User: The target is a NUDIX domain-containing protein from the Terrabacteria group: MANNDILFHTPAGIFSYRVGGILIRDGKVLLQRPPGDPGYAIPGGHVSFGETSQDALAREFKEETGADIRLIRLFCVGENFFPWGEQRCHQIHLYFLVELCDETQIPVDRTFYAYDELEHQRVHLEFSWIPLASLDTITVYPMFLGEKLRHLTDGVELLVYRE

The starting design is a 69-residue minibinder: MDLDGLSDLQLRLVMRAGYWGYRLRKAIENGDDPEDIEALREFFDRAVDYTPSSVRRALREELEAFLDD

A model of the two together, with the target as the first chain:
């Protein structure tokens, strides 16, 4: 089934429009990664044609974590340039501060997993609560996020990540 | 490479595989230490195993073509 993700493949490159939810509890942020990958990212997903960025985030967060969220505010906009195979991705990523509608929907003190099937193979993403104070000891993509998460500001910034 | 129909979880896995493929090729091109190249190859091999067969084939073909020059 074709999806409606705002994700364009052209000979000039790939455009990607994503949203992410920054969930902080007890001085820790929820991050995700593929199995065995040394790098972490904010949970989220692509915006689909016809939906708002806020609706996309609620949908994606629910799909990945099972949790209902309430958006607090837009925290920053990432303009992210990175490789994807032999092409390059040009991504606009909105990062929202969020909170859980129901604290019991997500484990708050242990690692957990989201599962999916891919061509009849079970795959998963790992979710971990990482102390904000420890963010400088791990890799978080895009790399500007570790610093920004440790020093939350009230204003909205456009941040450029180029790799 | 065709990414239509993938969930965002699946796309996250695909994006990481493509990233590790790039990192591996760059490290080889730059003549990085063999130990670093081996680590990147392990990240790439693991990542492609979690992608659709068409993506896995495409990413492996990109690497093979790069190595053949």
């Amino acid at each position: 089934m074709a999806n409606n993700d705002i994700l364009f493949h052209t000979p000039a490159g790939i455009f990607s429009y994503r949203v992410g939810g920054i969930l902080i509890r007890d001085g820790k942020v929820l991050l995700q990664r593929p199995p065995g990958d040394p790098g972490y990212a904010i949970p989220g997903g692509h915006v689909s044609f016809g939906e708002t960025s806020q609706d996309a985030l609620a949908r994606e967060f629910k799909e990945e974590t099972g949790a209902d969220i309430r958006l607090i505010r837009l925290f920053c906009v990432g303009e992210n340039f990175f490789p994807w195979g032999e092409q390059r991705c040009h991504q606009i990523h909105l990062y929202f501060l969020v909170e859980l509608c129901d604290e019991t929907q997500i484990p708050v003190d242990r690692t957990f997993y989201a599962y999916d099937e891919l061509e009849h193979q079970r795959v998963h993403l790992e979710f971990s609560w990482i102390p904000l104070a420890s963010l400088d000891t791990i890799t978080v993509y895009p790399m500007f996020l570790g610093e920004k998460l440790r020093h939350l500001t009230d204003g909205v910034e456009l941040l450029v990540y180029r790799e | 490479m065709d990414l239509d129909g993938l969930s965002d979880l699946q796309l996250r896995l695909v994006m990481r595989a493509g990233y590790w493929g790039y990192r591996l090729r760059k490290a080889i091109e730059n003549g990085d230490d063999p130990e670093d190249i081996e680590a990147l190859r392990e990240f790439f091999d693991r990542a492609v195993d979690y992608t659709p067969s068409s993506v896995r084939r495409a990413l492996r073909e990109e690497l093979e073509a790069f190595l053949d020059d």

Where does it sit?

Reply: Binder helix 1 carries most of the interface, meeting target Phe82 and Trp84, the Pro34 to Pro38 loop, and a patch around Ala114, Val123 and Leu125. Helices 2 and 3 add further contacts. All structures and binding effects here are computed rather than measured, and may be mistaken.

User: The first trial makes the binder substitutions p.Asp8Asn, p.Gln10Asn, p.Met15Ser and p.Pro52Gln. What happens?

Reply: Originally, Asp8 pairs with target Arg18, Gln10 and Pro52 touch target Leu118, and Met15 rests against target Phe82 and Trp84. Predicted affinity decreases sharply. No reliable pose emerges, so lost hydrophobic packing is only one possible cause.

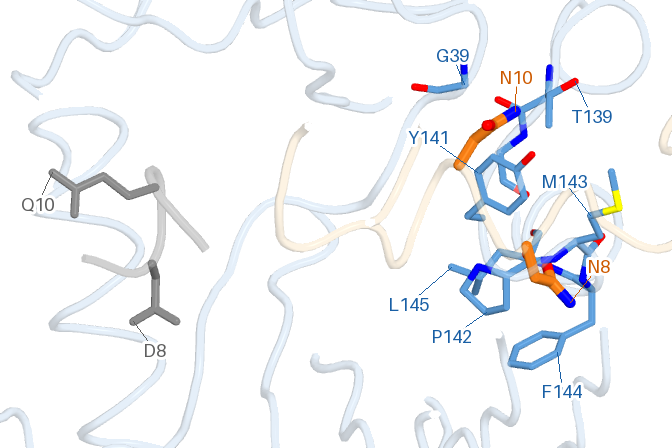
Substitutions p.Asp8Asn and p.Gln10Asn are overlaid on the earlier pose, with old side chains gray, new ones orange, and target residues including Tyr141 and Phe144 blue. These views use one predicted model apiece and draw its polar contacts as dashes; some don't hold up in repeat predictions, and the text doesn't count them.

User: What about p.Arg16Tyr with p.Glu62Lys?

Reply: Arg16 forms a salt bridge with target Asp37, and Glu62 hydrogen-bonds to the backbone of target Glu86. The modelled interaction gets weaker. Tyr16 touches only target Pro34, and Lys62 shifts to target Trp84. Either lost polar contact could be responsible.

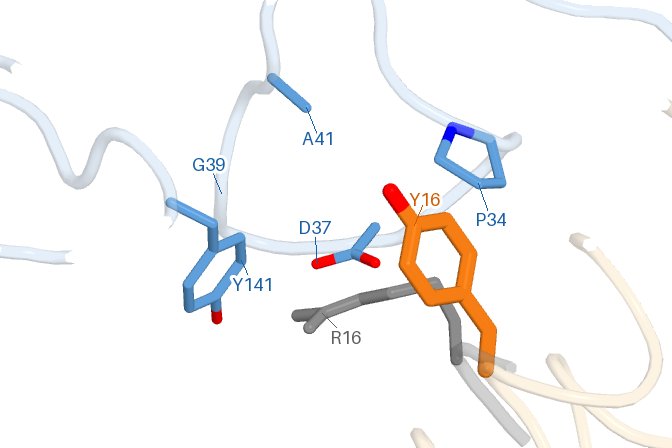
The p.Arg16Tyr substitution appears with target Pro34, Asp37 and Tyr141.

User: And p.Leu9Gln with p.Leu13Glu?

Reply: Leu9 lies against target Ala114, Asp116 and Leu125, and Leu13 against target Pro34 and Val123. The pair is predicted to be severely damaging. There is no dependable pose, but polar groups probably suit this largely hydrophobic surface poorly.

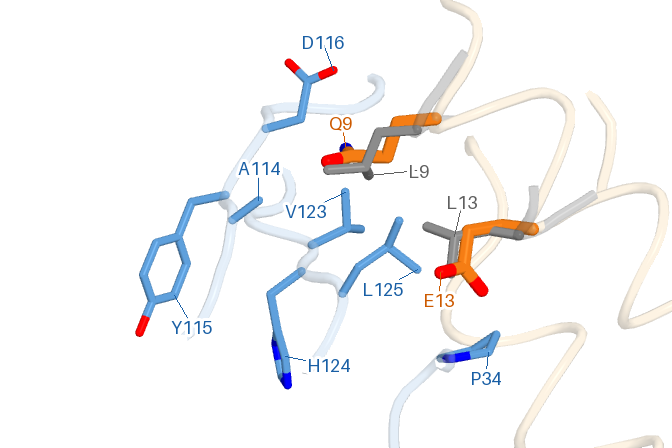
Substitutions p.Leu9Gln and p.Leu13Glu are overlaid on the earlier pose near target Pro34, Val123 and Leu125.

User: How do p.Asp4Thr and p.Tyr22Phe fare?

Reply: Asp4 grazes target Asn3, while Tyr22 leans on target Pro83. The change is predicted to be neutral, so the starting design remains the current lead. Thr4 finds no lasting partner, and Phe22 keeps the proline contact, suggesting the hydroxyl is dispensable.

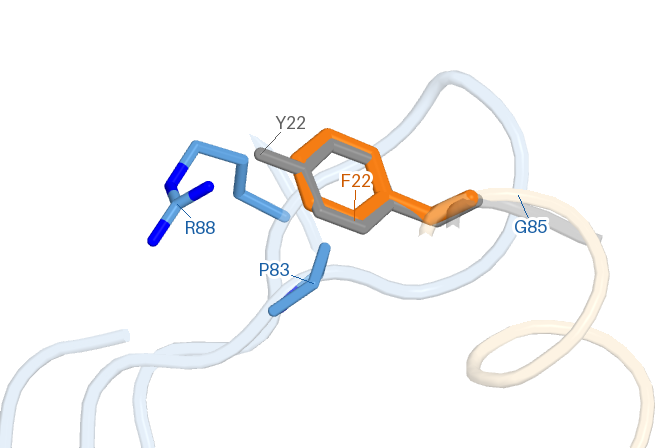
Target Pro83, Gly85 and Arg88 are shown with p.Tyr22Phe.

User: What follows from p.Leu9Met and p.Phe43Tyr?

Reply: Leu9 touches target Ala114, Asp116 and Leu125, and Phe43 meets target Pro38. Predicted affinity increases, and both substitutions enter the current lead. Met9 additionally reaches target Tyr115, Val123 and His124, while Tyr43 keeps the same partner. The longer, flexible methionine may fill the patch better, though its effect is not isolated.

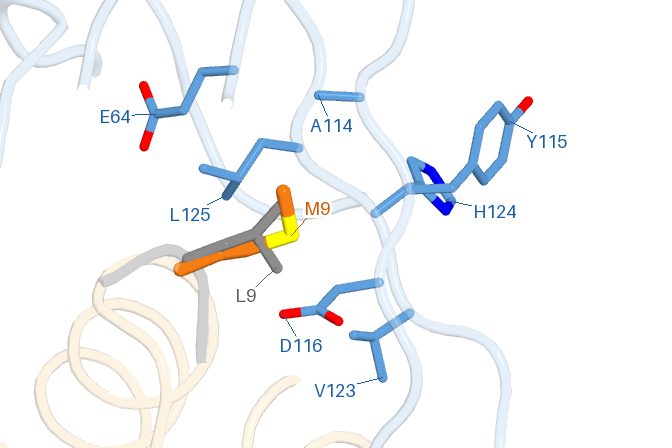
The p.Leu9Met substitution appears with target Ala114, Tyr115, His124 and Leu125.

User: What about p.Tyr22Phe with p.Tyr50Ser?

Reply: Tyr22 contacts target Pro83, and Tyr50 covers target Pro35 and Val123. This pair is predicted to be deleterious. Phe22 keeps its partner and adds target Gly85, but Ser50 hardly reaches either of its own. Since Phe22 appears tolerated earlier, lost packing at position 50 is the likelier cause.

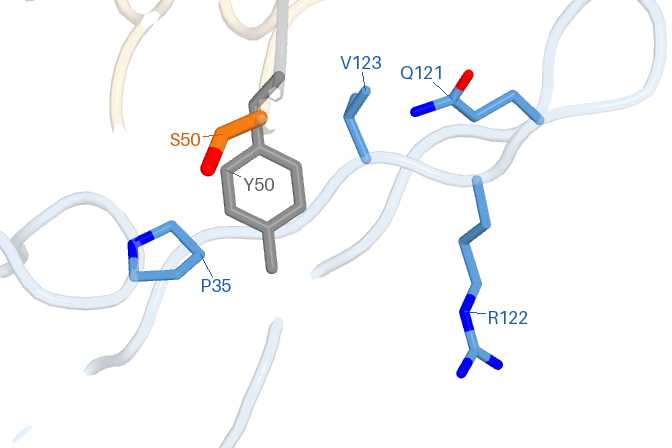
Target Pro35 and Val123 are drawn beside p.Tyr50Ser.

User: And p.Leu13Ile with p.Pro52Asp?

Reply: Leu13 meets target Pro34 and Val123, and Pro52 meets target Leu118. Predicted affinity is essentially unchanged, and neither is kept. Ile13 adds target Leu125, while Asp52 lets go of Leu118. A gain and a loss may cancel, or both may matter little.

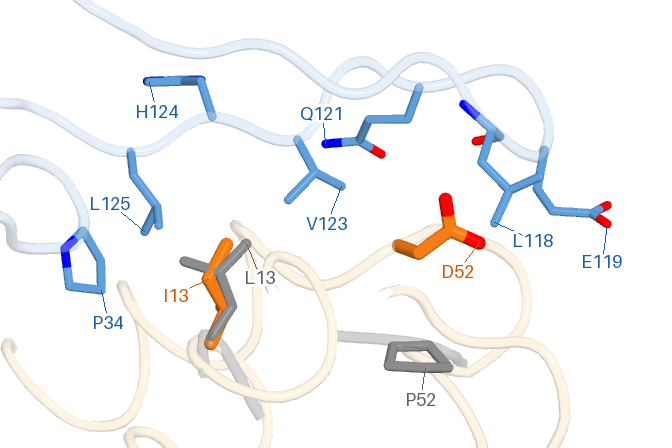
Substitutions p.Leu13Ile and p.Pro52Asp appear with target Pro34, Leu118 and Val123.

User: What happens with p.Leu13Phe, p.Arg23Lys, p.Asp49Ser and p.Tyr50Val together?

Reply: Leu13 and Tyr50 share target Val123, Arg23 skims target Tyr141 and Glu163, and the Asp49 backbone hydrogen-bonds to target Gln121. The modelled interaction gets stronger, and all four are carried forward. Phe13 spans target Pro34, Pro35 and Val123, Val50 retains Val123, Ser49 keeps the backbone bond, and Lys23 forms a salt bridge with Glu163. The broad ring and new charge pair are both plausible contributors.

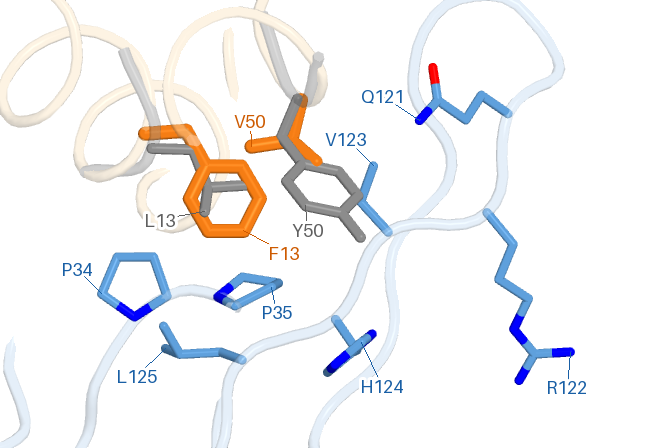
Target Pro34, Pro35 and Val123 are shown with p.Leu13Phe and p.Tyr50Val.

User: How about p.Arg12Leu and p.Glu29Arg?

Reply: Arg12 hydrogen-bonds to target Gln32 but sits near the positive target Arg18. Glu29 has no consistent partner. The pair is predicted to be beneficial and joins the current lead. Leu12 nestles against target Pro34 and Leu125, while Arg29 also lacks a partner. Trading repulsion for hydrophobic packing probably helps. Binder Asp8 and Arg25 also gain salt bridges to target Arg59 and Glu86, respectively.

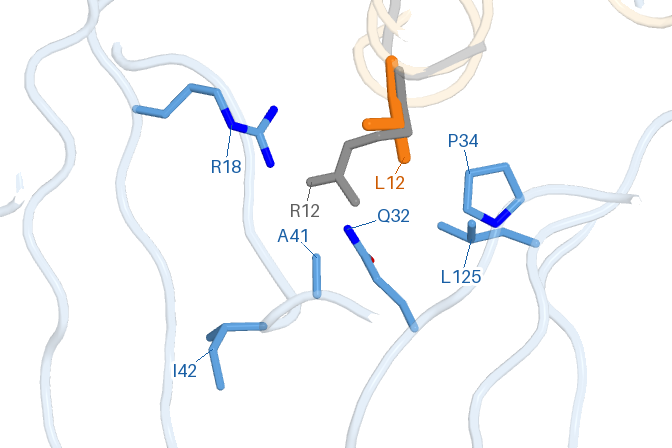
The p.Arg12Leu substitution appears with target Arg18, Gln32, Pro34 and Leu125.

User: What do p.Tyr22Trp and p.Arg46Glu do?

Reply: Tyr22 rests on target Pro83, and Arg46 on target Gly36. They are predicted to be tolerated, but are not adopted. Trp22 adds target Gly85 and Glu46 adds target Pro35, contacts that apparently contribute little.

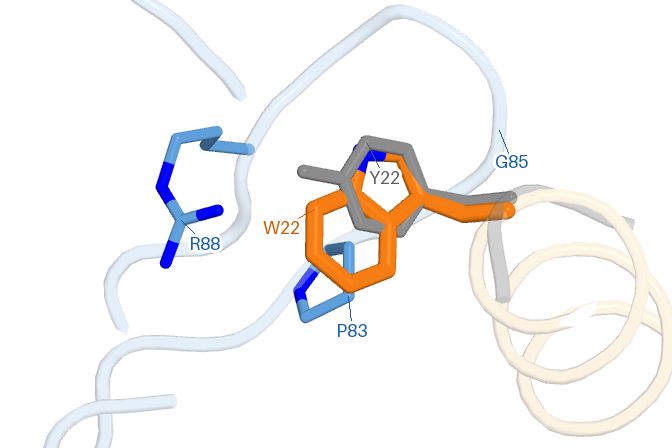
Target Pro83, Gly85 and Arg88 accompany p.Tyr22Trp.

User: And p.Ser53Gly with p.Glu62Asn?

Reply: Ser53 hydrogen-bonds to target Glu119 through both backbone and side chain, and Glu62 lies against target Glu86. Predicted affinity decreases. Gly53 retains only the backbone bond, and Asn62 scarcely reaches Glu86. Either loss may matter, and glycine could also loosen the start of helix 3.

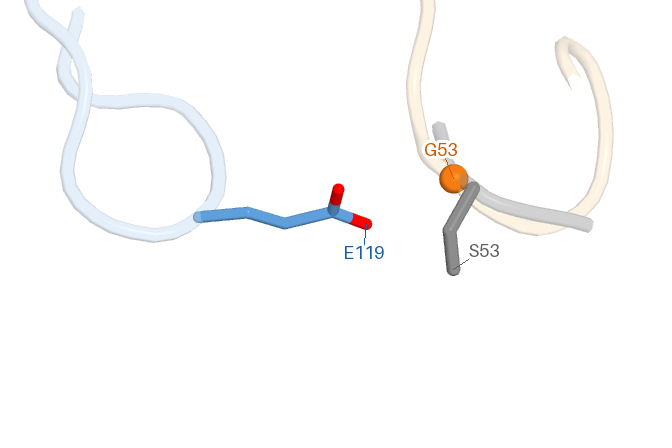
The p.Ser53Gly substitution is shown beside target Glu119.

User: What about p.Leu3His and p.Asp8Tyr?

Reply: Leu3 touches target His9. Asp8 engages target Arg59 and the His46 backbone, but lies near target Asp5, Glu60 and Glu63. The modelled interaction holds steady, and the current lead stays. His3 makes only glancing contact, while Tyr8 settles against target Glu63 and Glu64. Relief from repulsion may offset the lost salt bridge.

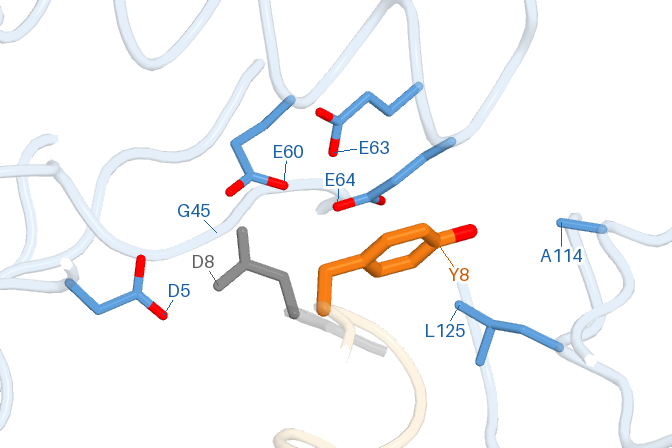
Target Glu60, Glu63 and Glu64 are drawn with p.Asp8Tyr.

User: How does the trial of p.Phe13Lys and p.Met15Tyr go?

Reply: Phe13 covers target Pro34, Pro35 and Val123, and Met15 meets target Phe82 and Trp84. The modelled interaction gets much weaker. Lys13 hydrogen-bonds to the backbone of target His124 but abandons both prolines, whereas Tyr15 keeps its aromatic partners. Charge on a hydrophobic patch is a likely problem, although tyrosine's bulk could contribute.

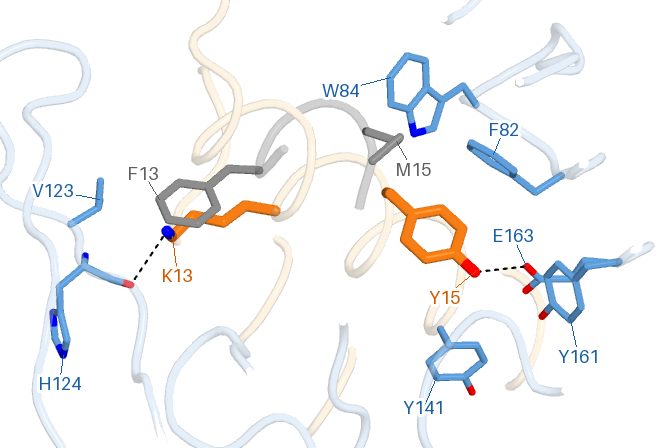
Substitutions p.Phe13Lys and p.Met15Tyr appear with target Phe82, Trp84, Val123 and His124.

User: What about p.Asp4Asn, p.Asp8Asn, p.Met9His and p.Ser53Tyr?

Reply: Asp4 brushes target Asn3, Asp8 pairs with target Arg59, Met9 spans target Ala114 to Asp116 plus His124 and Leu125, and Ser53 bonds to target Glu119. The set is predicted to be damaging. Asn4 changes little, and Asn8 swaps the salt bridge for hydrogen bonds to target Gly44, Glu60 and Glu64. His9 loses target Tyr115, Asp116 and His124, and Tyr53 loses the side-chain hydrogen bond. Those losses may outweigh the new bonds.

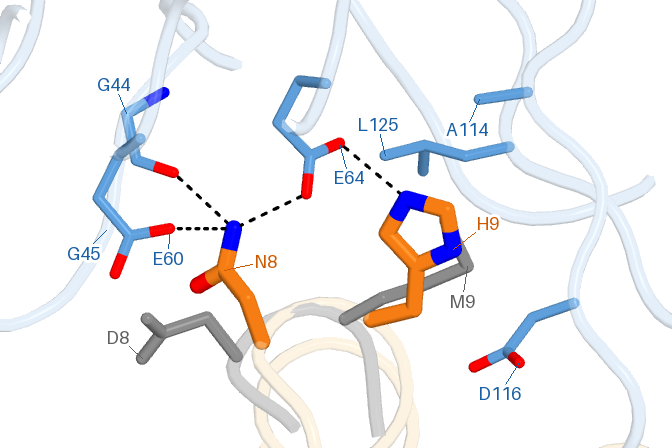
Target Glu60, Glu64, Ala114 and Leu125 accompany p.Asp8Asn and p.Met9His.

User: And p.Leu12Val, p.Phe13Trp, p.Met15Trp and p.Trp20Val?

Reply: Leu12 and Phe13 share target Pro34, Met15 touches target Phe82 and Trp84, and Trp20 lies on target Asp37 and Pro38, hydrogen-bonding to the former. Predicted affinity decreases greatly. Without a trustworthy pose, crowding at positions 13 and 15 and gaps at 12 and 20 remain guesses.

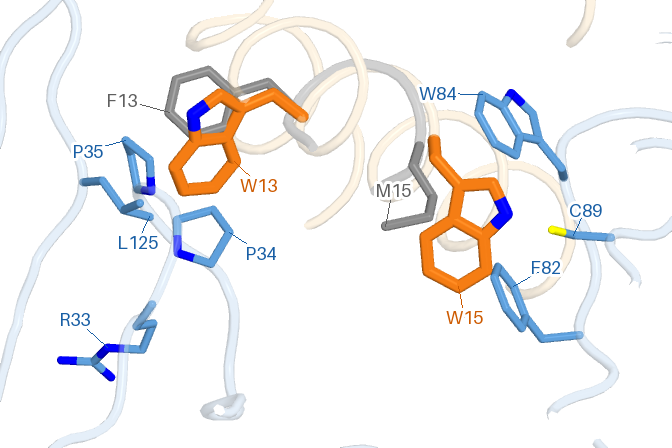
Substitutions p.Phe13Trp and p.Met15Trp are overlaid on the earlier pose near target Pro34, Phe82 and Trp84.

User: What comes of p.Lys23Leu with p.Pro52Phe?

Reply: Lys23 pairs with target Glu163, and Pro52 touches target Leu118. The combination is predicted to be strongly deleterious. Leu23 cannot form the salt bridge, while Phe52 keeps Leu118 and adds target Glu119. The missing charge pair may be responsible, as may the loss of proline's rigidity in the binder loop.

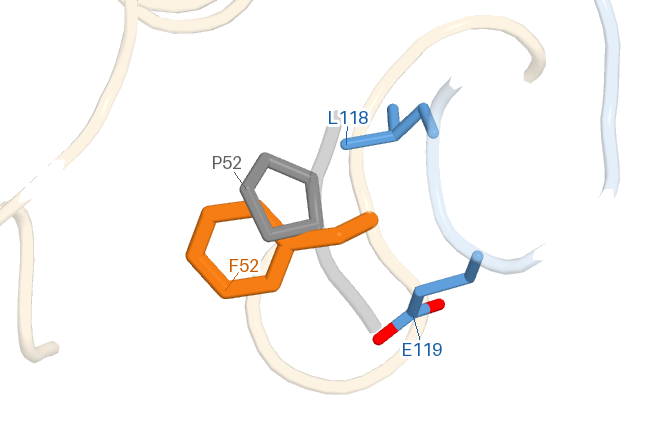
The p.Pro52Phe substitution appears with target Leu118 and Glu119.

User: How about p.Val50Tyr and p.Glu62Leu?

Reply: Val50 contacts target Pro35 and Val123, and Glu62 contacts target Glu86. Here the modelled interaction gets far weaker. Tyr50 keeps both partners, while Leu62 only skims target Trp84 and Gly85. Earlier leads accommodate Tyr50, which casts suspicion on Leu62, but the contacts do not explain so large a drop.

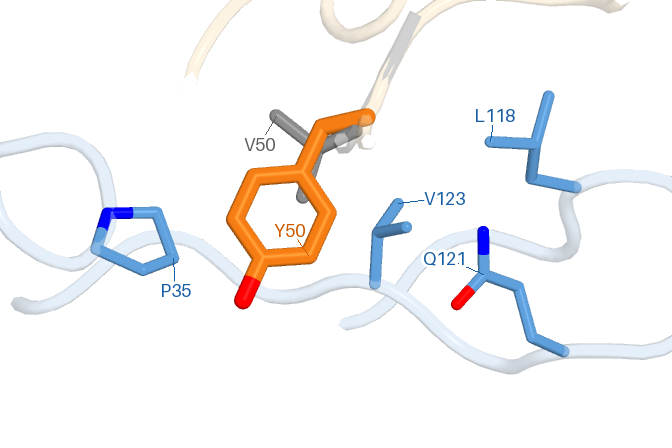
Target Pro35, Gln121 and Val123 are shown with p.Val50Tyr.

User: And p.Tyr22Phe with p.Arg46Gly?

Reply: Tyr22 sits on target Pro83, and Arg46 on target Gly36. The pair is predicted to be neutral and is not kept. Phe22 preserves its contact, and Gly46 merely grazes target Pro35, suggesting that the arginine adds little.

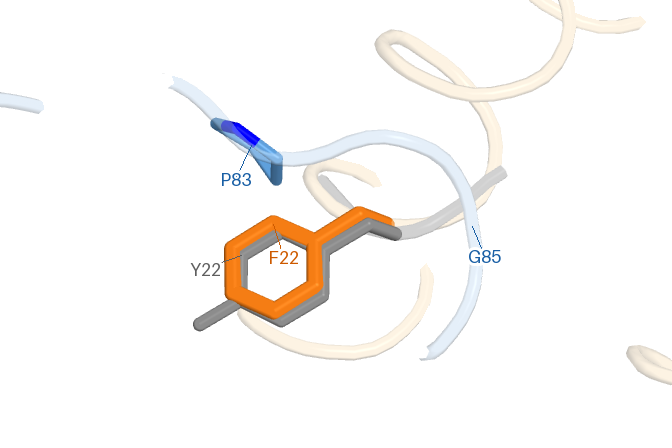
The p.Tyr22Phe substitution is drawn beside target Pro83 and Gly85.

User: Which design comes out best overall?

Reply: It carries p.Leu9Met, p.Arg12Leu, p.Leu13Phe, p.Arg23Lys, p.Glu29Arg, p.Phe43Tyr, p.Asp49Ser and p.Tyr50Val. Its modelled interaction is far stronger than the starting design's, and its interface is predicted with confidence.

Its sequence is: MDLDGLSDMQLLFVMRAGYWGYKLRKAIRNGDDPEDIEALREYFDRAVSVTPSSVRRALREELEAFLDD

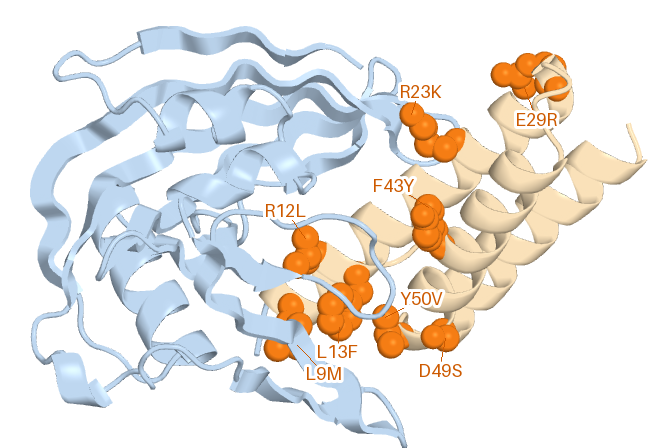
The whole complex shows the target in pale blue and the binder in pale orange, with side chains that differ from the start as orange spheres.

User: What does this target want from a binder?

Reply: The predictions favor hydrophobic side chains along binder helix 1: Met9 against target Ala114 and Leu125, Leu12 and Phe13 around target Pro34, and Met15 against target Phe82 and Trp84. Nonpolar packing from binder position 50 appears to support them.

Around that core, they favor binder Arg16 and Trp20 at target Asp37, binder Lys23 at target Glu163, and binder Ser53 at target Glu119. Keeping binder Glu62 also looks prudent, since every trial replacing it lowers predicted affinity. Binder position 22 accepts different aromatic rings, and position 46 seems permissive.

The predictions disfavor polar or charged residues at binder positions 9 and 13, serine at 50, and positive charge at 12, near target Arg18. Because every trial combines substitutions, these preferences for individual positions remain inferences.